# Designing a minibinder for a DUF7124 protein

The target is a DUF7124 domain-containing protein from unclassified Halobacteriales, and the sequence used here may be a single domain of it. Its binding site combines nonpolar patches on several helices with charged side chains and neighbouring loops.

Target sequence: MSVVHDSETGEMALAFSLTAVKRLANPAAAFEDARTWSRHVGIVGDDVAAIEAFVDRHGLQQDFEQGDRDRWLALAELAEASSAPRKVHVGAGPERRPFAEQAGWEYLIVDDAAAKAGWELTPPDEPADSRDRRDTGMPADEEGPLERLRRLFGG

The binder is a 64-residue protein with three helices.

Starting sequence: SRRERRRRERALEMIRRYLRQYAPDVDAEEVIEEIRREVEERGLTVKDLIDIFSFIVDLVEARQ

The predicted pose of the binder on its target:
Amino acid sequence: MSVVHDSETGEMALAFSLTAVKRLANPAAAFEDARTWSRHVGIVGDDVAAIEAFVDRHGLQQDFEQGDRDRWLALAELAEASSAPRKVHVGAGPERRPFAEQAGWEYLIVDDAAAKAGWELTPPDEPADSRDRRDTGMPADEEGPLERLRRLFGG
Amino acid sequence: SRRERRRRERALEMIRRYLRQYAPDVDAEEVIEEIRREVEERGLTVKDLIDIFSFIVDLVEARQ
């Protein structure tokens, strides 16, 4: 017979993107609910100041200290440091899935997460997190770095 | 700094794992070595490496 602590079955690390959490009709209620089955709940993203402002505005408890880290590197560092049995990143759209997965996180879009958890979504008043372009800002001249990389893919 | 270097190495490892999982016919180590060369020659940042990761994802998905 195995002994299972209830905290182990409910210990998820749950990280929303800012764009995803803005889709929730009541972020504070969602955070309160999530804490009944998650040991860590918070927001990570590209604009830490905007995250802090959102957290303050809605009175949320932010469990993550991202600092000056890139979003994906912060998630990767947390995945290595945390013993939480599951690590789930909730984003606004499907295009971020590979980044979350390689950082060591399962990925859900907020529509699916909200459906599973019973959280109400608000009609969008800003676009979902869009990666209309995955182009880099690096030059693409005849022998630029991106062209050299493209050749390695056997194009 | 050592912290910056560690973060760059972590970004490269994410790219390597992605390639091994989603493009196993591509020589991931050749890709990583090309990126390392660019880091040294151009002083690429972690943000640049994440942008390169995005470019690589686009390349792999375009082969579908």
């Amino acid at each position: 017979m195995s002994v299972v602590h209830d905290s182990e079955t409910g210990e998820m690390a749950l990280a929303f993107s800012l764009t995803a959490v803005k889709r929730l009709a009541n972020p504070a209620a969602a955070f309160e609910d999530a804490r009944t089955w998650s040991r860590h709940v918070g927001i990570v993203g590209d604009d830490v100041a905007a995250i802090e402002a959102f957290v303050d505005r809605h009175g949320l408890q932010q469990d993550f200290e991202q600092g000056d880290r890139d979003r994906w590197l912060a998630l990767a560092e947390l995945a290595e440091a945390s013993s939480a049995p599951r690590k789930v990143h909730v984003g606004a759209g499907p295009e971020r899935r590979p980044f979350a997965e390689q950082a060591g996180w399962e990925y859900l879009i907020v529509d699916d997460a909200a459906a599973k958890a019973g959280w109400e979504l608000t009609p969008p008043d800003e676009p979902a997190d869009s990666r209309d372009r995955r182009d880099t800002g690096m030059p693409a001249d005849e022998e630029g770095p991106l062209e050299r990389l493209r050749r390695l893919f056997g194009g | 700094s050592r912290r910056e270097r560690r973060r760059r190495e972590r970004a490269l490892e994410m790219i390597r794992r992605y390639l091994r999982q989603y493009a196993p016919d591509v020589d991931a180590e050749e890709v990583i070595e090309e990126i390392r060369r660019e880091v040294e020659e151009r002083g690429l940042t972690v943000k640049d490496l994440i942008d390169i990761f995005s470019f690589i994802v686009d390349l792999v998905e375009a082969r579908q």

All structures and binding outcomes described here are computed, not measured. Each trial mutates the reference, meaning the best design so far, and is compared with it. Residues numbered up to 64 belong to the binder, and every target residue mentioned has a higher number.

## The faces around target F99, Q102 and F153

In trial 1, is the predicted binding of E30→D + E61→D stronger or weaker? Weaker, so the starting design remains the reference. Both mutations keep the charge but shorten the side chain. D30, in helix 2, still lies against target L152, whereas D61, in helix 3, loses the glutamate's salt bridge to target R134. Insufficient reach at position 61 is a plausible cause, though that mutation is not tested alone.

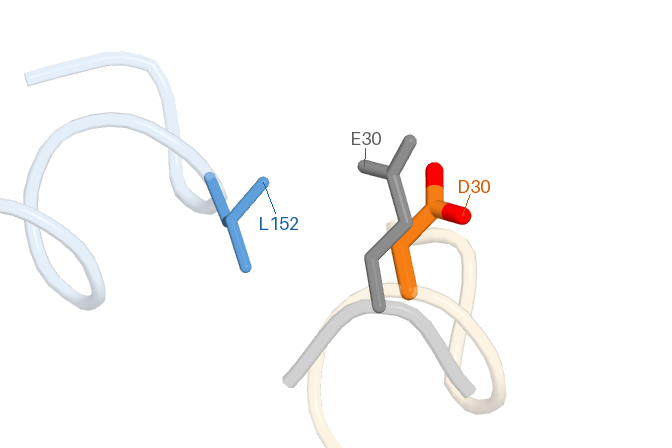
E30→D beside target L152, with the old side chain gray, the new one orange and the target blue. These views use one predicted model apiece and draw its polar contacts as dashes; the text counts only contacts that most of the models share.

Is modelled binding preserved in trial 2, E30→I + F53→L + E61→W? No, it falls sharply, and the mutations are dropped. In the reference, F53 of helix 3 rests on target F99 and Q102, E30 meets L152, and E61 pairs with R134. The variant has no reliable placement on the target, so its contacts are unknown. Removing an aromatic ring and a salt bridge may both contribute.

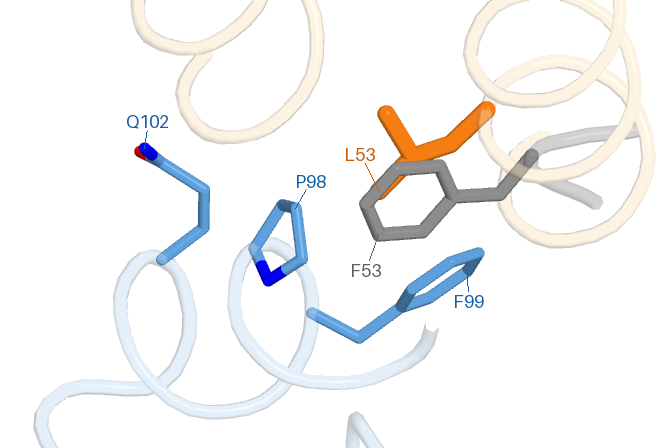
F53→L with target P98, F99 and Q102.

How should trial 3, M14→W + Y18→L + R42→Q, be categorised for predicted affinity? Strongly affinity-reducing. In helix 1, M14 originally contacts target Q102 and A103, and Y18 covers P98 and Q102. R42, in helix 2, touches P145. No dependable complex emerges for the variant. Tryptophan may crowd the surface while leucine covers too little, outweighing any relief from removing R42's charge near target R148.

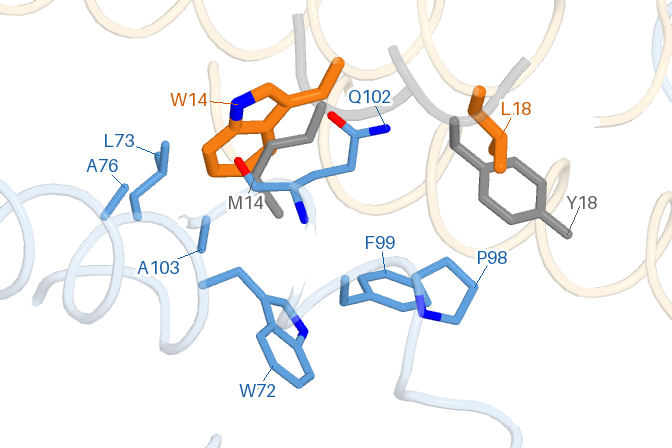
M14→W + Y18→L among target residues including P98, Q102 and A103.

Is trial 4, V39→I + S54→D, favourable or unfavourable for computed binding? Unfavourable. Position 39, in helix 2, has no lasting target contact in either form. D54 keeps the serine's contact with target F99 and adds a salt bridge to R96, while binder V57 also reaches F99. These gains do not explain the result, although stripping water from a carboxylate beside an aromatic ring could cost more than the bridge returns.

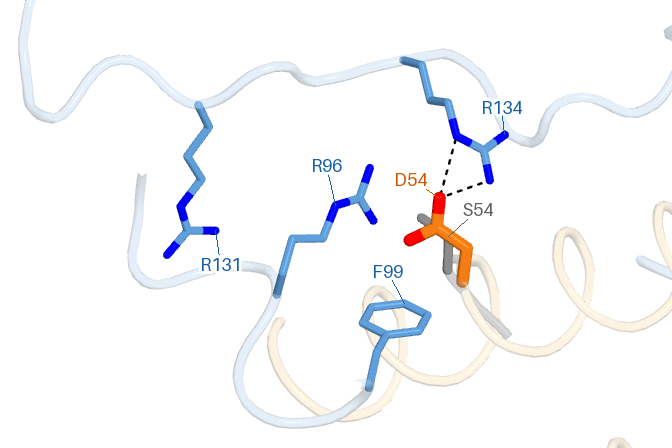
S54→D with target R96, F99, R131 and R134.

Does trial 5, A11→G + Y18→E, give stronger or weaker predicted binding? Much weaker. A11 only grazes target L73 in the reference, while Y18 lies across P98 and Q102. The variant cannot be placed with confidence. Glycine may loosen helix 1, and glutamate would replace a broad ring with a negative charge near target E101.

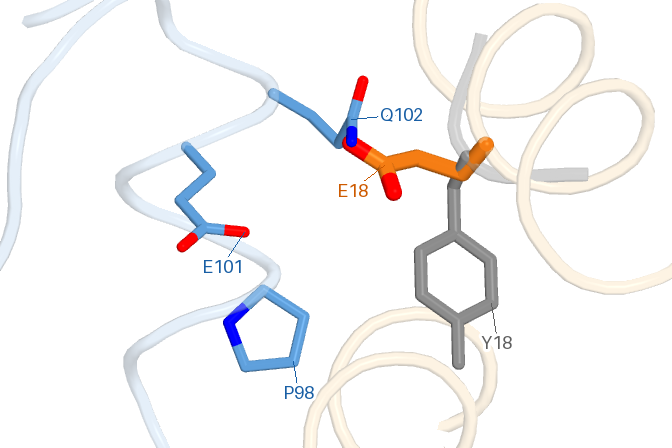
Y18→E overlaid on the reference pose, with target P98, E101 and Q102.

Is binding expected to survive E34→D + F53→Y in trial 6? No, it is greatly reduced, and the bound arrangement becomes uncertain. E34, in helix 2, ordinarily touches target R148 and L149 and forms a salt bridge with the arginine. Aspartate may fall short, and tyrosine's hydroxyl may fit poorly where F53 meets F99 and Q102. Chemical similarity does not guarantee a similar fit.

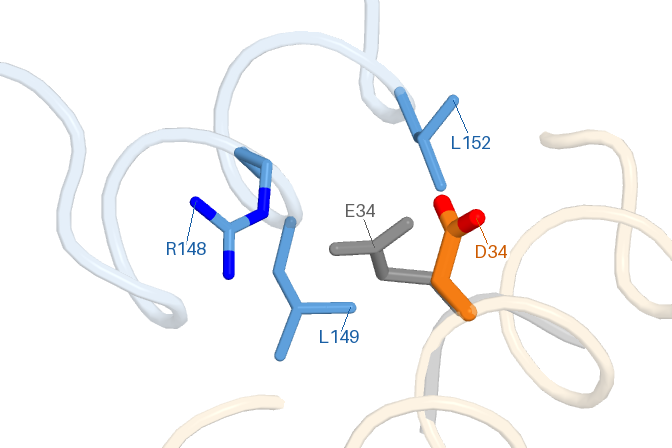
E34→D superimposed on the reference pose, with target R148, L149 and L152.

Which category fits trial 7, Q21→E + F53→I + D58→T? It is predicted to be strongly affinity-reducing. In the reference, Q21 hydrogen-bonds to target Q102, F53 contacts F99 and Q102, and D58 pairs with R134. The new contacts cannot be read reliably. Losing the ring and the charge at position 58 could matter, as could placing two β-branched residues in helix 3.

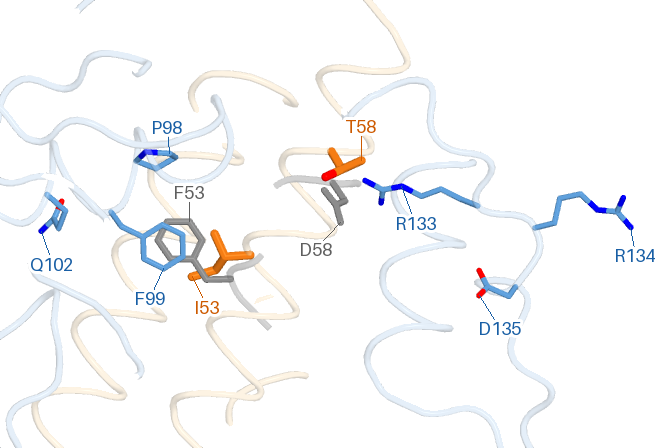
F53→I + D58→T with target residues including F99, Q102 and R134.

Do the predictions find trial 8, L19→M + S54→A + V57→L, favourable or unfavourable? Very unfavourable. M19 retains the contact with target F153, but A54 only skims F99, which serine contacts more fully. L57 adds F99 to valine's contact with P98. Elsewhere, binder R17 gains a hydrogen bond to Q102 and binder Y22 loses one to E101. The larger leucine may shift the fit, but these mixed changes do not clearly explain so large a decline.

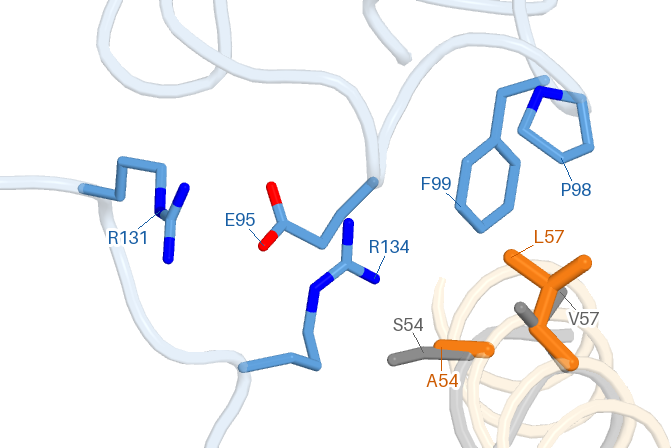
S54→A + V57→L with target residues including P98 and F99.

For trial 9, Q21→H + F53→L, is modelled binding stronger or weaker? Far weaker. Both original residues engage target Q102, and F53 also meets F99, but the variant settles into no trustworthy position. Leucine again lacks the flat face of phenylalanine, though histidine's different hydrogen-bonding geometry could also be responsible.

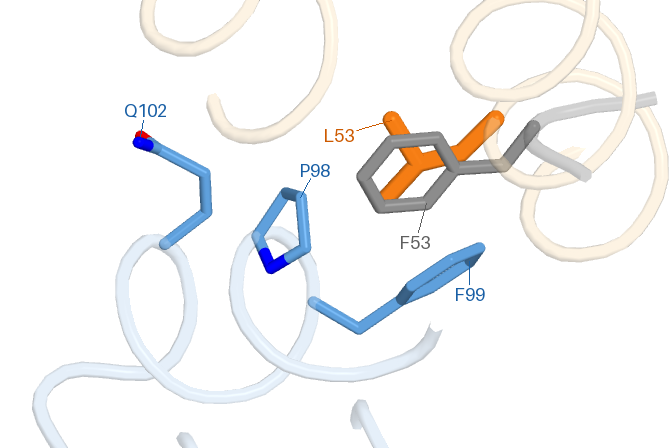
F53→L beside target P98, F99 and Q102.

Does trial 10, L19→E + F53→Q + I56→F, preserve predicted binding? No, it drops steeply, leaving no convincing bound structure. In the reference, L19 and I56 both lie against target F153, and F53 against F99 and Q102. Polar replacements probably suit these aromatic partners poorly, and a ring at position 56 may be too bulky.

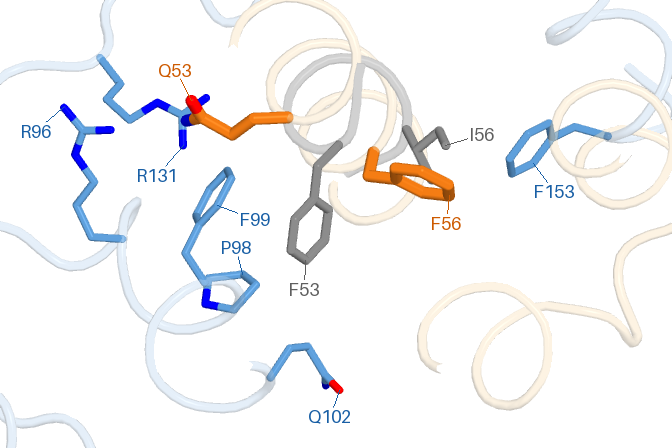
F53→Q + I56→F laid over the reference pose, with target residues including F99, Q102 and F153.

## The patch around target L73 and the stretch from M138 to F153

Is trial 11, R7→E + E30→R, predicted to be affinity-enhancing, affinity-reducing or neutral? Affinity-enhancing, and this variant becomes the reference. R7, in helix 1, forms salt bridges with target D68 and E77 but sits near the positive R69. E7 keeps the contact with L73, gives up those bridges and lies near the negative E77. R30 touches L152 just as glutamate does. The contacts do not explain the gain. Relief of repulsion from R69 or a better charge balance within the binder is possible, but neither mutation can be credited alone.

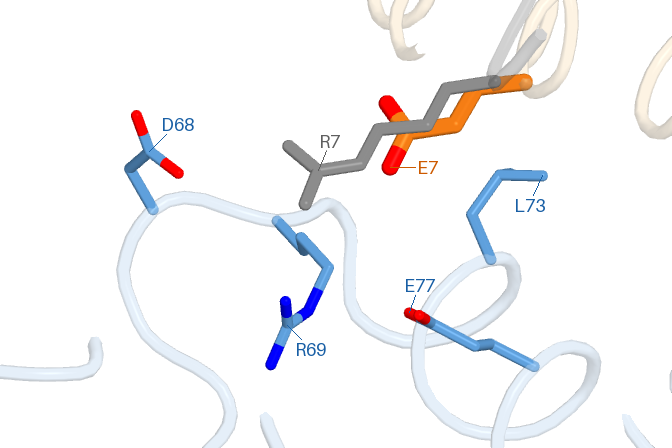
R7→E with target D68, R69, L73 and E77.

In trial 12, is L19→F + V26→F + F55→M favourable for modelled binding? It is unfavourable. The new rings, in helix 1 and the following loop, keep their predecessors' contact with target F153. M55 touches L149 in place of L146 and R150. Binder I35, L44 and V60 also lose contact with L149, M138 and F153 respectively, suggesting that redistributing bulk unsettles this whole stretch.

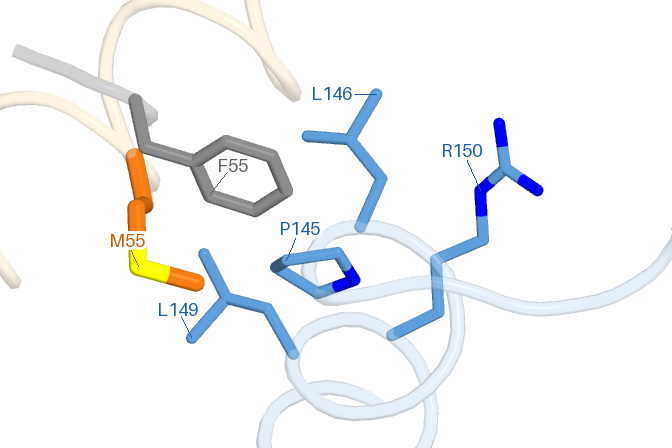
F55→M with target P145, L146, L149 and R150.

Stronger or weaker: what is predicted for trial 13, Y18→T + Q21→E + I52→V? Much weaker binding. T18 loses tyrosine's contact with target P98 and scarcely reaches Q102, although E21 keeps the hydrogen bond to Q102. Position 52 moves from M138 to L146 and L149, and binder E38 and R42 no longer lie against P145. The missing ring is a reasonable suspect, consistent with trials 3 and 5.

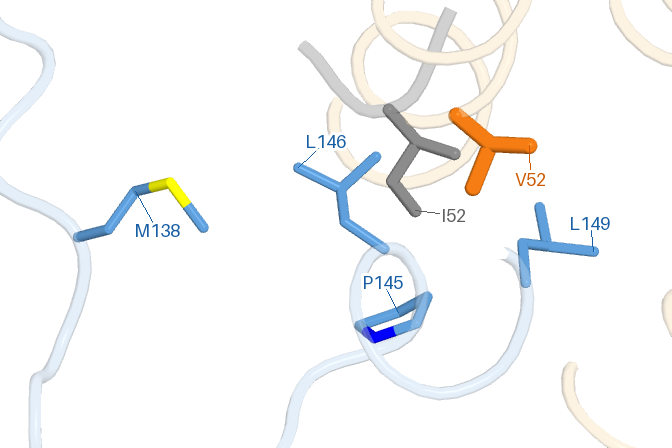
I52→V with target M138, P145, L146 and L149.

Is computed binding preserved in trial 14, R10→I + E38→M + I52→V? Yes, essentially, and the reference is unchanged. I10 keeps target L73 but loses A76 and the salt bridge to E80. M38 keeps P145 and trades its bridge to R148 for contact with M138, while V52 leaves M138 and just brushes L149. Binder E41 now pairs with R148, so neighbours may be compensating for one another.

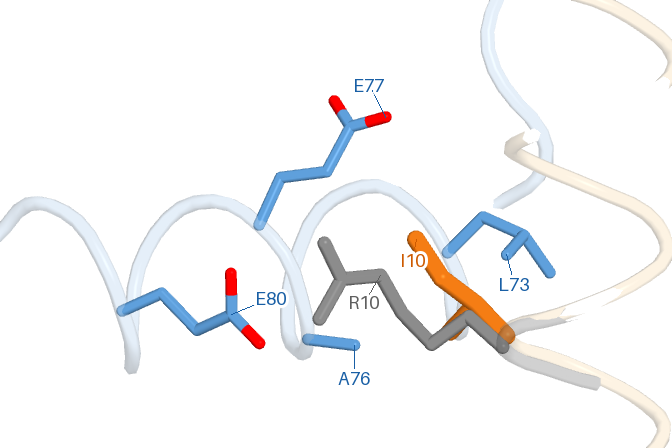
R10→I with target L73, A76, E77 and E80.

How does trial 15, A11→N + V31→Y + R63→Q, classify? As strongly affinity-reducing in the prediction, with no well-defined complex. In the reference, A11 and R63 make only glancing contact with target L73 and F153 respectively, while V31 sits against L152. Tyrosine may be too large for that space on helix 2, and asparagine may destabilise helix 1.

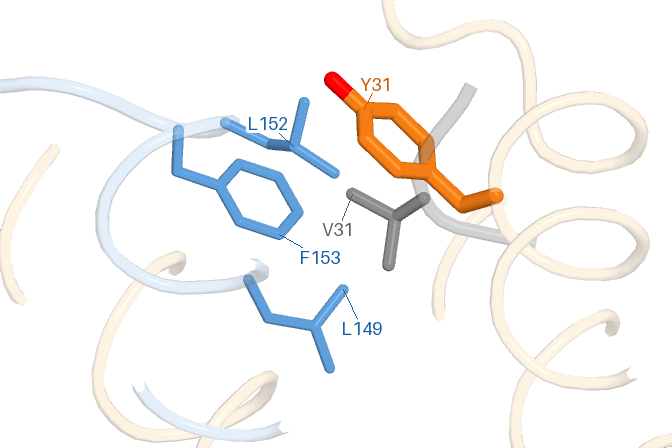
V31→Y with target L149, L152 and F153.

Is trial 16, R30→H + I35→M + L44→I, expected to be favourable or unfavourable for binding? Markedly unfavourable. R30 and I35 in helix 2 and L44 in the next loop originally contact target L152, L149 and M138 respectively. None of their replacements holds a steady contact, and binder V31 also loses L152. Since positions 35 and 44 remain nonpolar, shape may matter here as well as hydrophobicity.

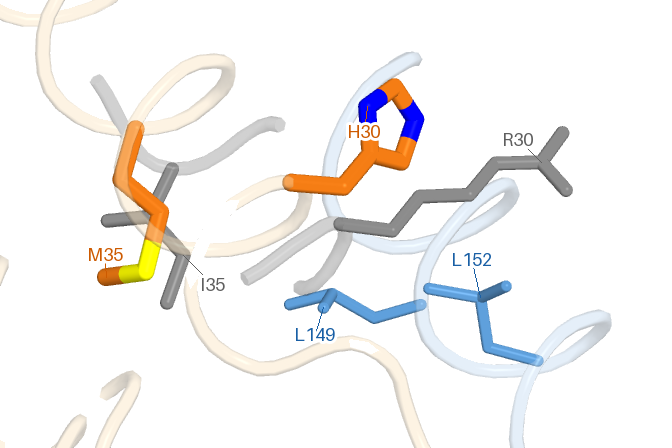
R30→H + I35→M with target L149 and L152.

## Binder helix 3 and its neighbours

Which word describes the predicted binding of trial 17, R10→I + V46→P + I56→V: stronger or weaker? Stronger, and all three mutations enter the reference. I10 again keeps target L73 while giving up A76 and E80. P46 touches L73 more lightly than valine does, and V56 retains F153. Elsewhere, binder E7, K47 and F55 gain contacts with E77, D70 and L149 respectively. Proline often suits the start of a helix and may help seat helix 3, but that is an inference. R10→I also appears in the neutral trial 14, and the gain can only be assigned to the combination.

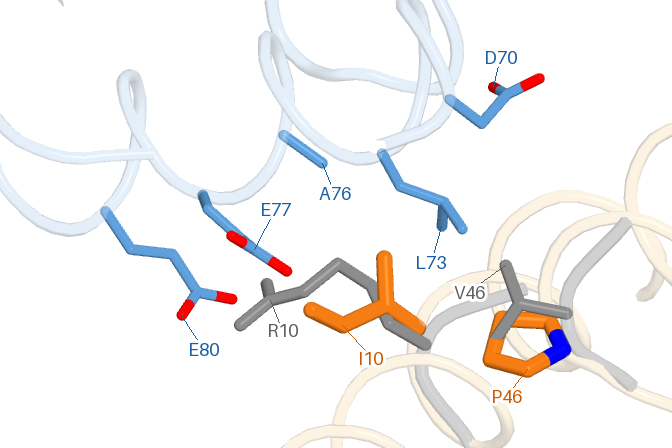
R10→I + V46→P with target D70, L73, A76, E77 and E80.

Does modelled binding hold up in trial 18, R30→L + V31→M + P46→Y? No, it is heavily reduced. L30 loses target L152, while M31 extends from L152 to L149 and F153. Y46 replaces proline's light touch with fuller contact on L73 and D70, including a hydrogen bond to D70. In helix 1, however, E7 stops touching E77, M14 loses A103, and R17 loses a hydrogen bond to Q102. The larger side chains may win local contacts by displacing that helix.

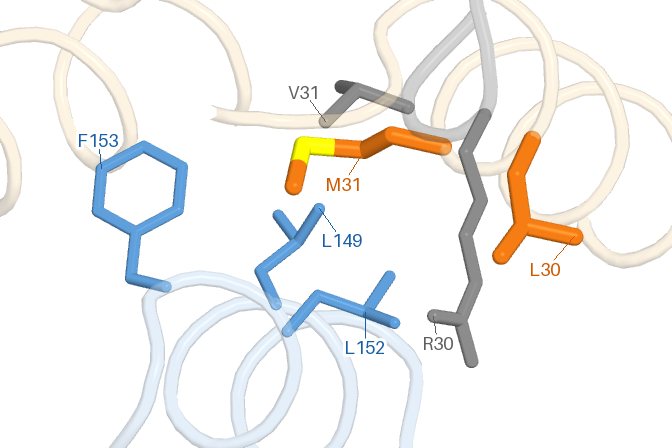
R30→L + V31→M with target L149, L152 and F153.

Where does trial 19, F55→L + V57→I, fall in predicted affinity? It is about neutral, so the reference stays. L55 only brushes target L146, L149 and R150, all of which phenylalanine covers, while I57 adds P98 to the contact with F99. Binder R63 gains a hydrogen bond to the backbone of F153, and binder Y22 loses its bond to E101. Gains and losses appear to cancel.

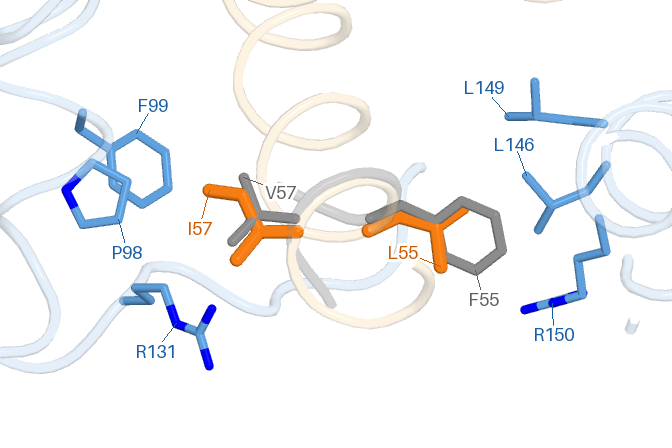
F55→L + V57→I with target residues including P98, F99, L146, L149 and R150.

## The whole interface

The best design is that of trial 17, carrying R7→E + R10→I + E30→R + V46→P + I56→V. It is predicted to bind far better than the starting design, and its interface is modelled with confidence.

Final sequence: SRRERREREIALEMIRRYLRQYAPDVDAERVIEEIRREVEERGLTPKDLIDIFSFVVDLVEARQ

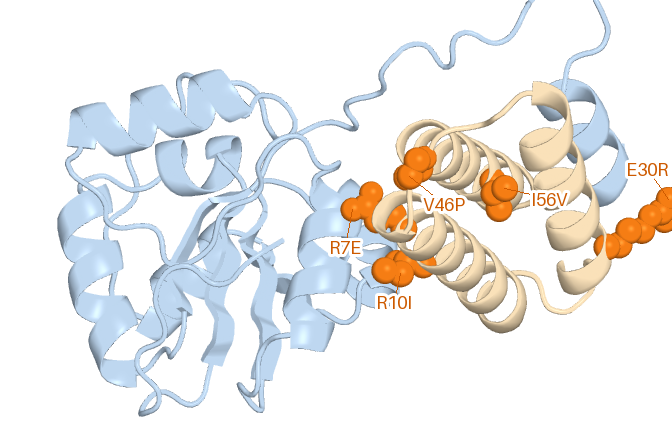
The final complex, with the target pale blue, the binder pale orange and side chains that differ from the start as orange spheres.

Against target P98, F99 and Q102, the predictions favour keeping the aromatic binder residues Y18 and F53. Every variant replacing either fares much worse, although each also carries other mutations. M14, S54 and V57 fill out this patch, while R17, Q21 and Y22 supply hydrogen bonds to target Q102 or E101.

Along target M138 to F153, they favour closely fitted nonpolar side chains: L19, V26, V31, I35, L44, F55, V56, L59 and V60. Leucine at 55 is tolerated alongside isoleucine at 57. The acidic D58 and E61 meet a target loop arginine, R134 initially and R131 in the final model. Near target L73, the favoured design places E7, I10, P46 and I50, with R30 across the binder at L152.

The predictions argue against combinations that enlarge V31, shorten E34 or E61, or put acidic residues at the packing positions 18, 19 and 54. They favour preserving the overall fit, since a new salt bridge or hydrogen bond does not by itself ensure better predicted binding.